# Shaping a minibinder against an NTF2 family protein

The target is a nuclear transport factor 2 (NTF2) family protein from Actinomycetes, possibly a single domain of it: MTDVPVEALEERRRRALLSGDAAELARLMDEDCVYIHSSGFIDSGRNMIDKIERGDVRYHRLDFADESVHHLPTTTVFVYRQIADMELKGLPHGSDTLCSAVWATDAAGGARLISFHSAFMERAA

The starting design is a 66-residue minibinder: MRRRRRRRRYTKVSLRTPDGRVTTLYAEIRALDLAWDPDVKFEITRERLPDGSVVTIGTVEVEEEV

The two are predicted to dock like this:
């Protein structure tokens, strides 16, 4: 059975973002994942993976905190605070966001990220 | 009937402190959105402060329909 804990999947995703490992992200993210950035800009999983591969998005710090996990029969929701220092095509960006990540079991019994949403944490700034 | 197009300038100002942390000093929400757009390139200037911090000013000018 492929019931991998979502915490381990999220640690893999965090490390892949920090290292710019697009191939690892492609193993973790559905290509049609709905990836909503805190500004409201929406990427597909494919677009986000491509941005990482091209170096258009570079994470220099990416910390996860205040994690909670919500299990459903075929999905798991991971809610956490994300503190990041990054560059967007050379433009430095720092953020502190409340995030939700939705993982769904695929047909092969593995899990894929199908939705990601981040929101500004006004009070945490 | 065509809608009017306007040239708009958007700005983001960031501070990188010596420990590497990045703080947003000023940002229009549209600038944050445009930073994710693969077809948009910001003009970037940097200025070092006496304490070793670096201020980065990103600007972009786009034509948008109103």
């Amino acid at each position: 059975m492929t019931d991998v804990p979502v915490e381990a999947l999220e640690e893999r995703r965090r490390r892949a973002l920090l290292s710019g490992d697009a191939a690892e992200l492609a193993r973790l993210m559905d290509e049609d994942c709905v990836y909503i950035h805190s500004s409201g800009f929406i990427d597909s999983g494919r677009n986000m993976i491509d941005k990482i591969e091209r170096g258009d998005v570079r994470y220099h710090r990416l910390d996860f905190a205040d994690e909670s996990v919500h299990h459903l029969p075929t999905t798991t929701v991971f809610v956490y605070r994300q503190i990041a220092d990054m560059e967007l095509k050379g433009l430095p960006h720092g953020s502190d966001t409340l995030c939700s990540a939705v993982w769904a079991t695929d047909a092969a019994g593995g899990a894929r990220l199908i939705s990601f949403h981040s929101a500004f944490m006004e009070r945490a700034a | 009937m065509r809608r009017r197009r306007r040239r708009r300038r958007y700005t983001k100002v960031s501070l990188r402190t010596p420990d590497g942390r990045v703080t947003t000093l000023y940002a229009e929400i549209r600038a944050l959105d445009l930073a994710w757009d693969p077809d948009v390139k910001f003009e970037i200037t940097r200025e070092r402060l006496p304490d070793g911090s670096v201020v980065t000013i990103g600007t972009v000018e786009v034509e948008e329909e109103v």

The site includes the target's strand residues His37, Phe41, Val57, Phe120 and Asp85 through Leu88, the stretch from Lys89 to Gly94, and Lys51 on a helix. The binder faces it with its strands, its helix and the loop after that helix. Every structure and effect described here is a model's prediction, untested by experiment. Each variant is compared with the working design, the best one up to that point.

## The helix and the second strand

Q: What does Trp36→Tyr do in the binder's helix?

A: It is predicted to be neutral. Tryptophan packs against the target's His37, Phe41, Val57, Met86 and Leu88. Tyrosine loses Val57 and Met86 but keeps the rest, along with the backbone hydrogen bond to target Lys51, and binder Leu32 picks up target Ser39. A smaller aromatic ring seems sufficient.

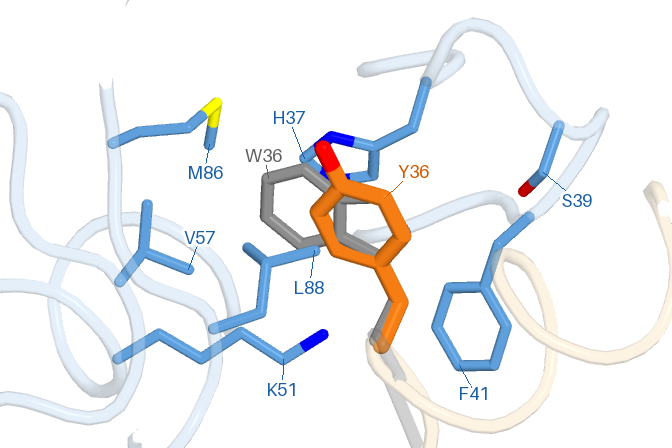
Trp36→Tyr near target His37, Phe41, Val57, Met86 and Leu88, with the old side chain gray, the new one orange and target residues blue. Each close-up shows one of several predicted models, with close polar atoms joined by dashes; a bond that most other predictions lack is treated as absent in the text.

Q: How does Arg21→Lys fare on the second strand?

A: Predicted affinity is about the same. Arginine lies against the target's Arg61 despite their like charges, while lysine only grazes target Asp85. Lost packing may be offset by reduced repulsion.

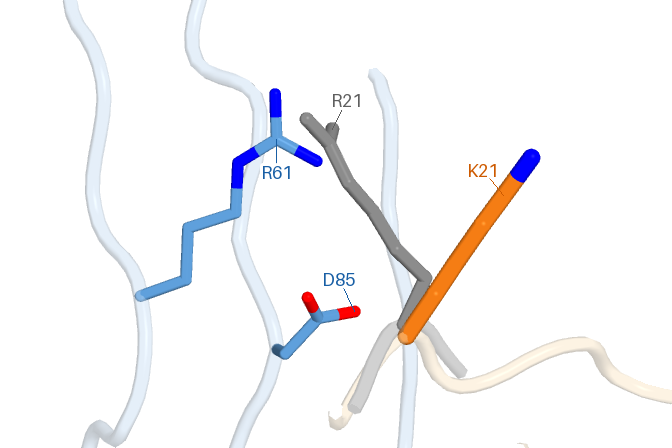
Arg21→Lys with target Arg61 and Asp85.

Q: What follows from Pro38→Val, in the loop after the helix?

A: Computed binding drops sharply. Proline only brushes the target's Phe41, Lys51, Arg54 and Lys89, and the valine variant cannot be placed with confidence. Such light contacts hardly explain the loss. Proline restricts the backbone, so it may shape the loop for binder Asp37 and Val40, which hydrogen-bond to target Lys89.

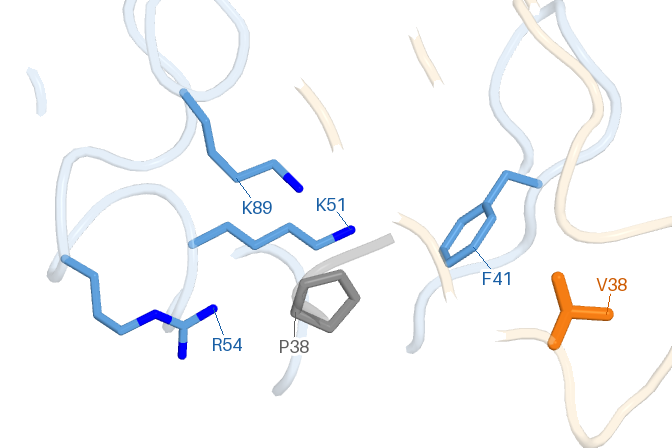
Pro38→Val laid onto the earlier design's pose, with target Phe41, Lys51, Arg54 and Lys89.

Q: What about Thr24→Ala on the second strand?

A: The calculation shows no real preference. Threonine skims the target's His93 and Gly94, and alanine makes no lasting contact, so little appears to be given up. Binder Pro38 gains a backbone hydrogen bond to target Lys89.

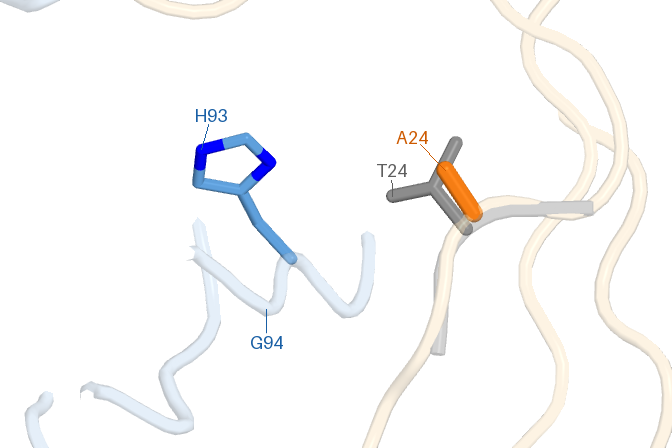
Thr24→Ala with target His93 and Gly94.

## Around Leu91, Phe120 and Arg61

Q: What is the effect of Gly58→Asp on the fourth strand?

A: It is strongly disfavored by the calculation. Glycine lies just within reach of the target's Leu91, and with aspartate no reliable pose emerges. A charged side chain may crowd this greasy spot or disturb the binder's own fold.

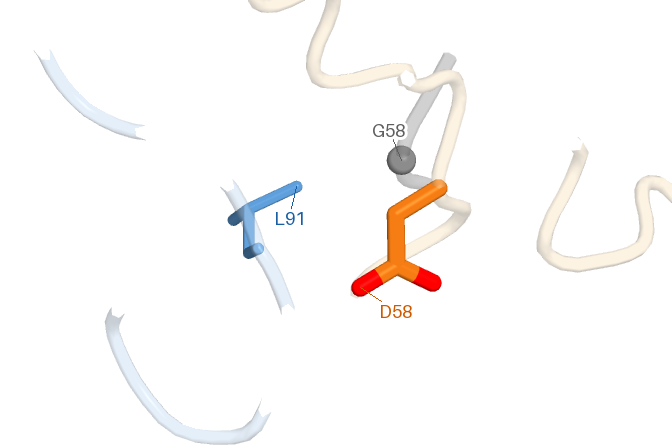
Gly58→Asp laid onto the earlier design's pose, with target Leu91.

Q: How does Leu32→Arg play out in the helix?

A: It is expected to hurt badly. Leucine packs against the target's Phe120, whereas the arginine variant's position is uncertain. A long, charged side chain probably makes a poor replacement in this compact hydrophobic contact.

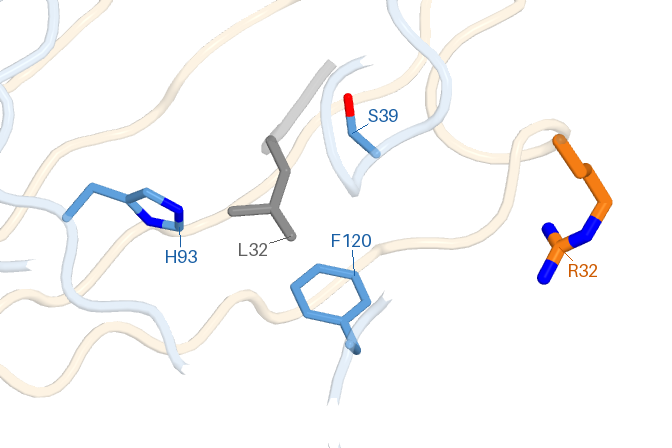
Leu32→Arg laid onto the earlier design's pose, with target Ser39, His93 and Phe120.

Q: Back on the second strand, what does Arg21→Tyr do?

A: Predicted affinity is lower. The substitution removes the like charge beside the target's Arg61, yet no trustworthy pose results. Since lysine is tolerated, the position may prefer a flexible, charged side chain to a rigid ring.

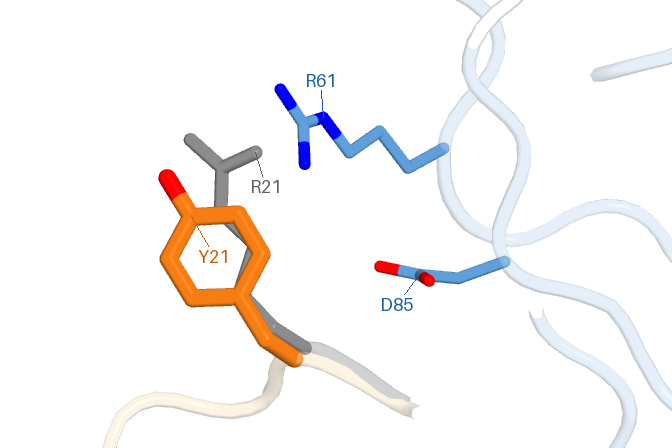
Arg21→Tyr with target Arg61 and Asp85.

Q: What happens with Phe42→Asn, in the loop before the third strand?

A: The calculation finds it highly deleterious. Phenylalanine rests on the target's Leu91, and the asparagine variant has no dependable placement. A small polar amide presumably cannot cover the leucine as the ring does.

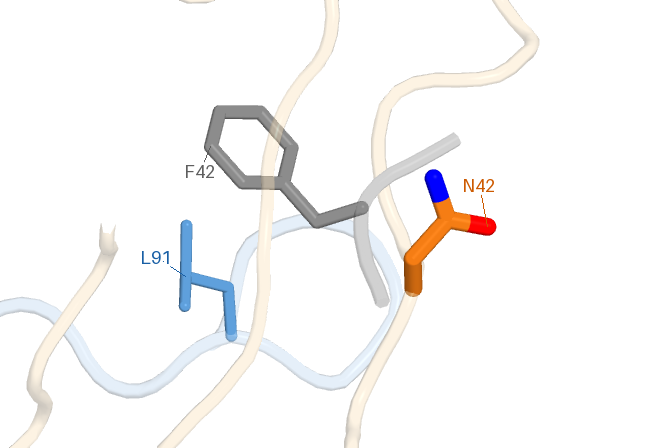
Phe42→Asn laid onto the earlier design's pose, with target Leu91.

## The strand beside Asp85, and the helix face

Q: How does Val22→Ile compare on the second strand?

A: Computed binding goes up, and this variant becomes the working design. Both residues make a backbone hydrogen bond to the target's Asp85 and pack against Asp85, Pro92, His93 and Gly94. Isoleucine keeps valine's strand-friendly branching, and its extra carbon may fill the space better. Elsewhere, binder Pro38 gains a backbone hydrogen bond to target Lys89, while binder Ser14 and Ala35 lose their packing on target Pro92 and Leu88, respectively.

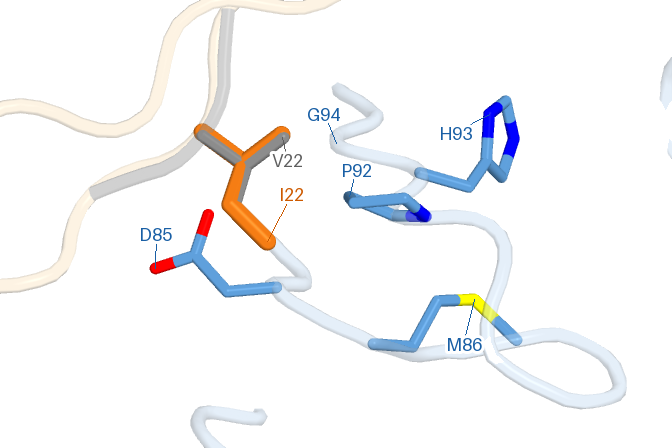
Val22→Ile with target Asp85, Pro92, His93 and Gly94.

Q: What does Ile29→Pro do in the helix?

A: Predicted affinity hardly moves. Isoleucine only glances off the target's Ser39 and Phe120, and proline has no persistent contact. Proline often disrupts helices, but it may be tolerated here because it sits near the start.

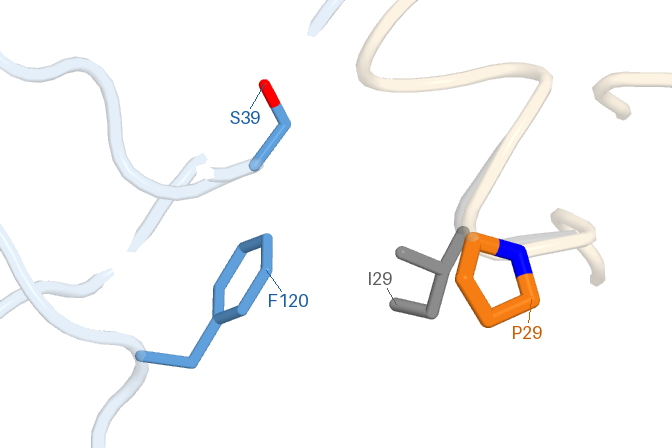
Ile29→Pro with target Ser39 and Phe120.

Q: Further along the helix, what comes of Trp36→Ser?

A: Computed binding falls steeply. Tryptophan spans the target's His37, Phe41, Val57, Met86 and Leu88, but with serine the model settles on no convincing pose. Given tyrosine's neutral result, this largely hydrophobic patch seems to need a broad side chain, which serine cannot supply.

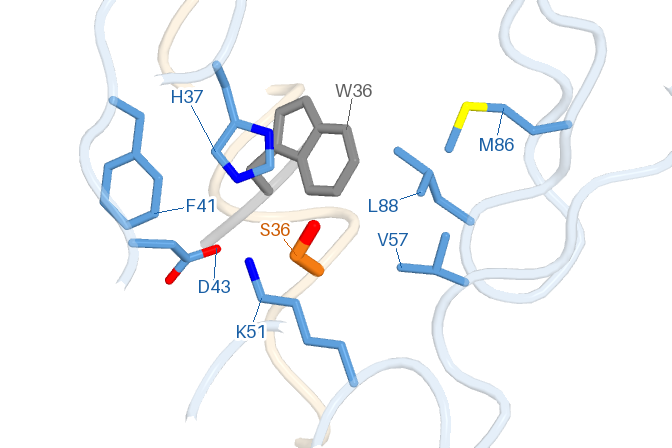
Trp36→Ser with target His37, Phe41, Val57, Met86 and Leu88.

Q: How is Arg21→Ile received on the second strand?

A: The calculation disfavors it heavily. Arginine's packing against the target's Arg61 gives way to faint contact with Arg61 and Asp85, although binder Ala35 regains target Leu88. Lysine also makes little contact without a penalty, so contacts alone do not explain this. The tyrosine and isoleucine results together suggest a preference for a long, charged side chain.

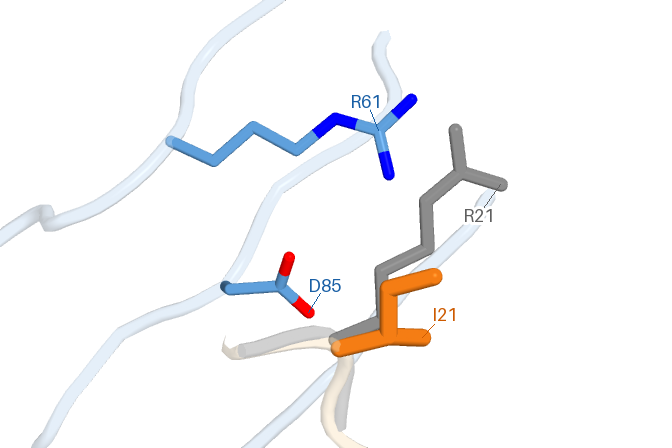
Arg21→Ile with target Arg61 and Asp85.

Q: What does Asp33→Asn change in the helix?

A: The substitution is predicted to be neutral. Aspartate hydrogen-bonds to the backbone of the target's Phe41, and asparagine bonds to that of Ser39 instead. Both pack against Phe41, so the negative charge appears dispensable.

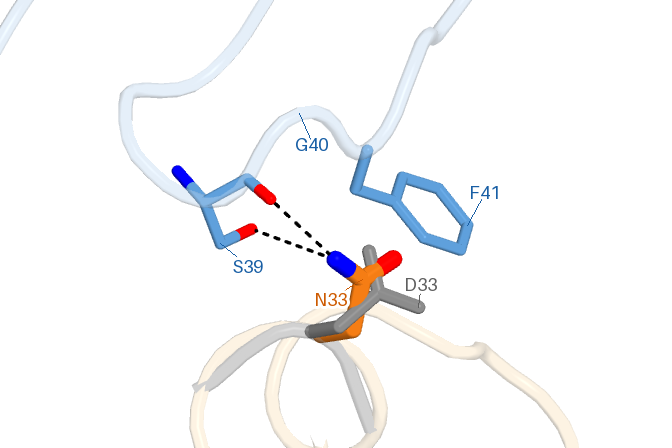
Asp33→Asn with target Ser39, Gly40 and Phe41.

Q: And Ile29→Arg, earlier in the helix?

A: Computed binding stays about level. Isoleucine's slight contact with the target's Ser39 and Phe120 disappears, and arginine forms nothing steady in its place. As with proline, the position seems to contribute little in this working design.

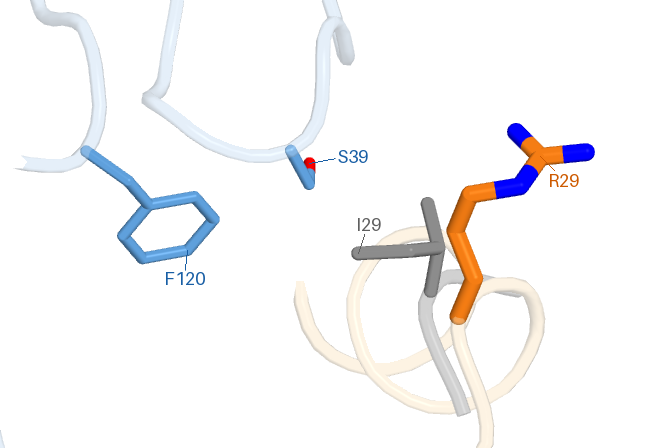
Ile29→Arg with target Ser39 and Phe120.

## Around His93 and Phe41

Q: What does Lys12→Leu do on the first strand?

A: Predicted affinity is higher, so Leu12 joins Ile22 in the working design. Lysine packs against the target's Leu91 and His93 and hydrogen-bonds to the backbone of Pro92. Leucine keeps only Leu91, a natural hydrophobic partner. Meanwhile binder Ser14 packs on target Pro92 again, and binder Thr24 now packs against and hydrogen-bonds to target His93. The gain may come partly from these neighbors settling in.

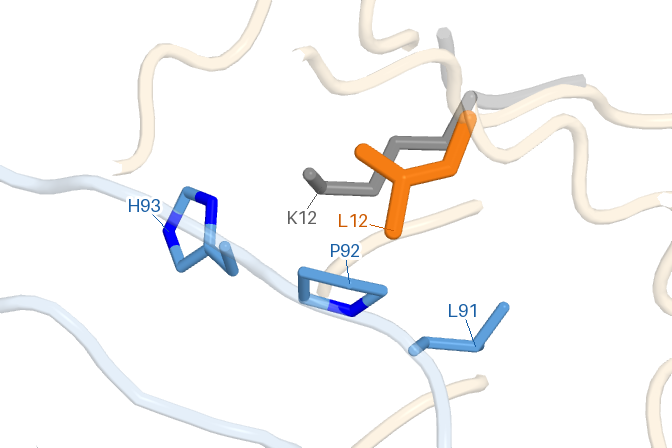
Lys12→Leu with target Leu91, Pro92 and His93.

Q: What is the result of Thr24→Ile on the second strand?

A: Predicted affinity is far lower. Threonine now hydrogen-bonds to the target's His93 and the backbone of Gly94, while isoleucine merely skirts Pro92, His93 and Gly94. Binder Ile29 and Leu32 also lose their packing on target Phe120 and His93, respectively. Missing hydrogen bonds and added bulk could both matter. The neutral alanine variant is small and was tested before these bonds formed.

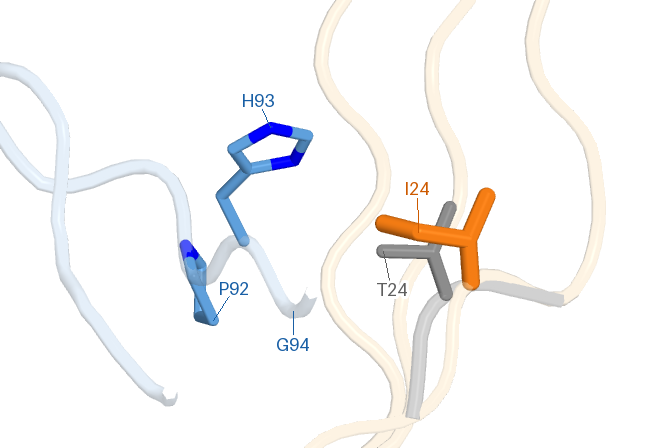
Thr24→Ile with target Pro92, His93 and Gly94.

Q: With Leu12 in place, how does Asp33→Asn fare?

A: It is expected neither to help nor to hurt. Aspartate here hydrogen-bonds to the target's Ser39 and the backbone of Phe41. Asparagine bonds to the Ser39 backbone and still packs against Phe41, so either small polar residue seems to serve.

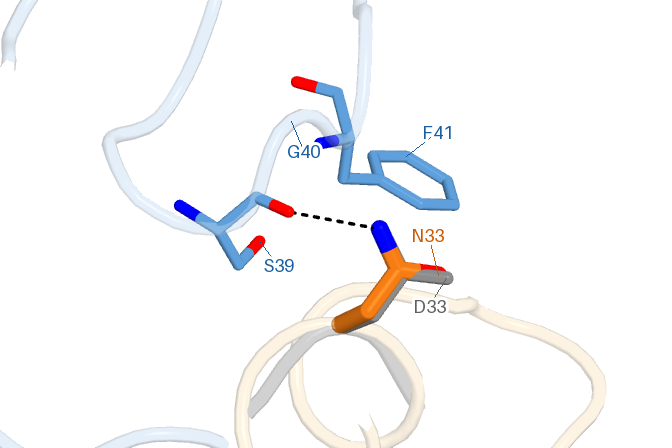
Asp33→Asn with target Ser39, Gly40 and Phe41.

Q: What does Leu15→Arg do on the first strand?

A: It is predicted to be beneficial, and Arg15 is carried into the working design. Neither residue is in steady contact with the target. A backbone hydrogen bond to target Lys89 appears at binder Ala35 as another disappears at binder Pro38. The contacts do not explain the gain, which may be indirect.

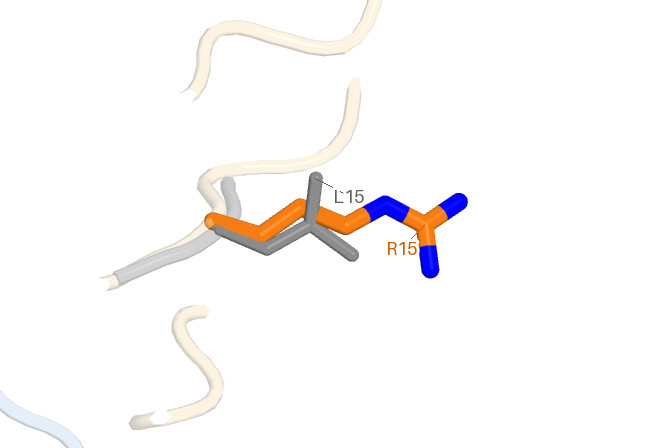
Leu15→Arg, with no target residue close enough to be drawn.

Q: With Leu12, Arg15 and Ile22 present, what does Trp36→Tyr do?

A: Computed binding is essentially unchanged, and tryptophan stays. Both rings pack against the target's His37, Phe41, Val57 and Leu88, and the backbone hydrogen bond to target Lys51 persists. Either aromatic appears to cover the patch.

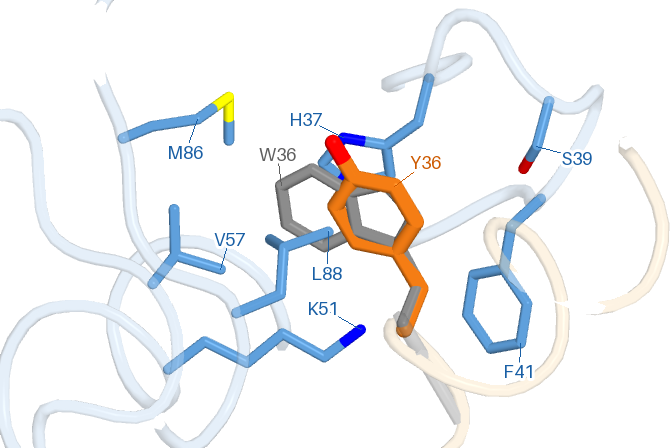
Trp36→Tyr with target His37, Phe41, Lys51, Val57 and Leu88.

## What this target wants

The best design carries Val22→Ile, Lys12→Leu and Leu15→Arg. Its predicted affinity is much higher than the starting design's, and its interface is modelled with confidence.

Its sequence is: MRRRRRRRRYTLVSRRTPDGRITTLYAEIRALDLAWDPDVKFEITRERLPDGSVVTIGTVEVEEEV

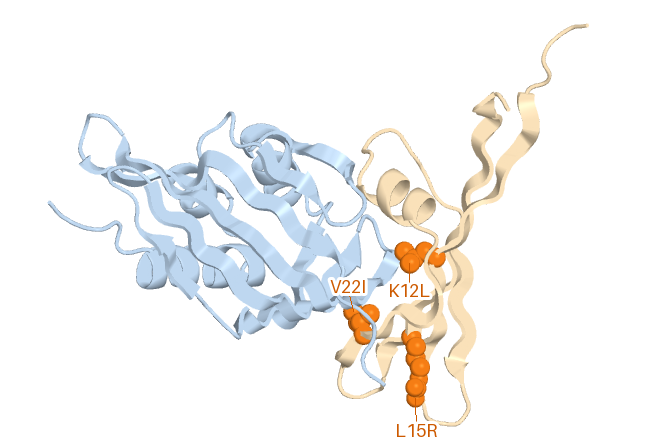
The whole final complex, with the target pale blue, the binder pale orange and the side chains that differ from the start as orange spheres.

The predictions favor hydrophobic cover for the target's nonpolar patches. That means tryptophan or tyrosine at binder position 36 against target His37, Phe41, Val57 and Leu88, leucine at 32 against target Phe120, and Phe42 and Leu12 around target Leu91. At binder position 22, beside target Asp85 and Pro92, they prefer isoleucine to valine.

They also favor keeping binder Thr24 for its hydrogen bonds to target His93 and Gly94, and binder Pro38 and Gly58, probably for shape and space. Binder position 21 accepts arginine or lysine, 33 accepts aspartate or asparagine, and 15 prefers arginine to leucine for unclear reasons. Position 29 looks permissive, though it was varied only before it came to pack on target Phe120. The binder's Arg16 salt bridge to target Glu87 persists but was never varied.

In the binder, the calculations argue against small polar residues at 36 or 42, arginine at 32, aspartate at 58, valine at 38, isoleucine at 24, and tyrosine or isoleucine at 21.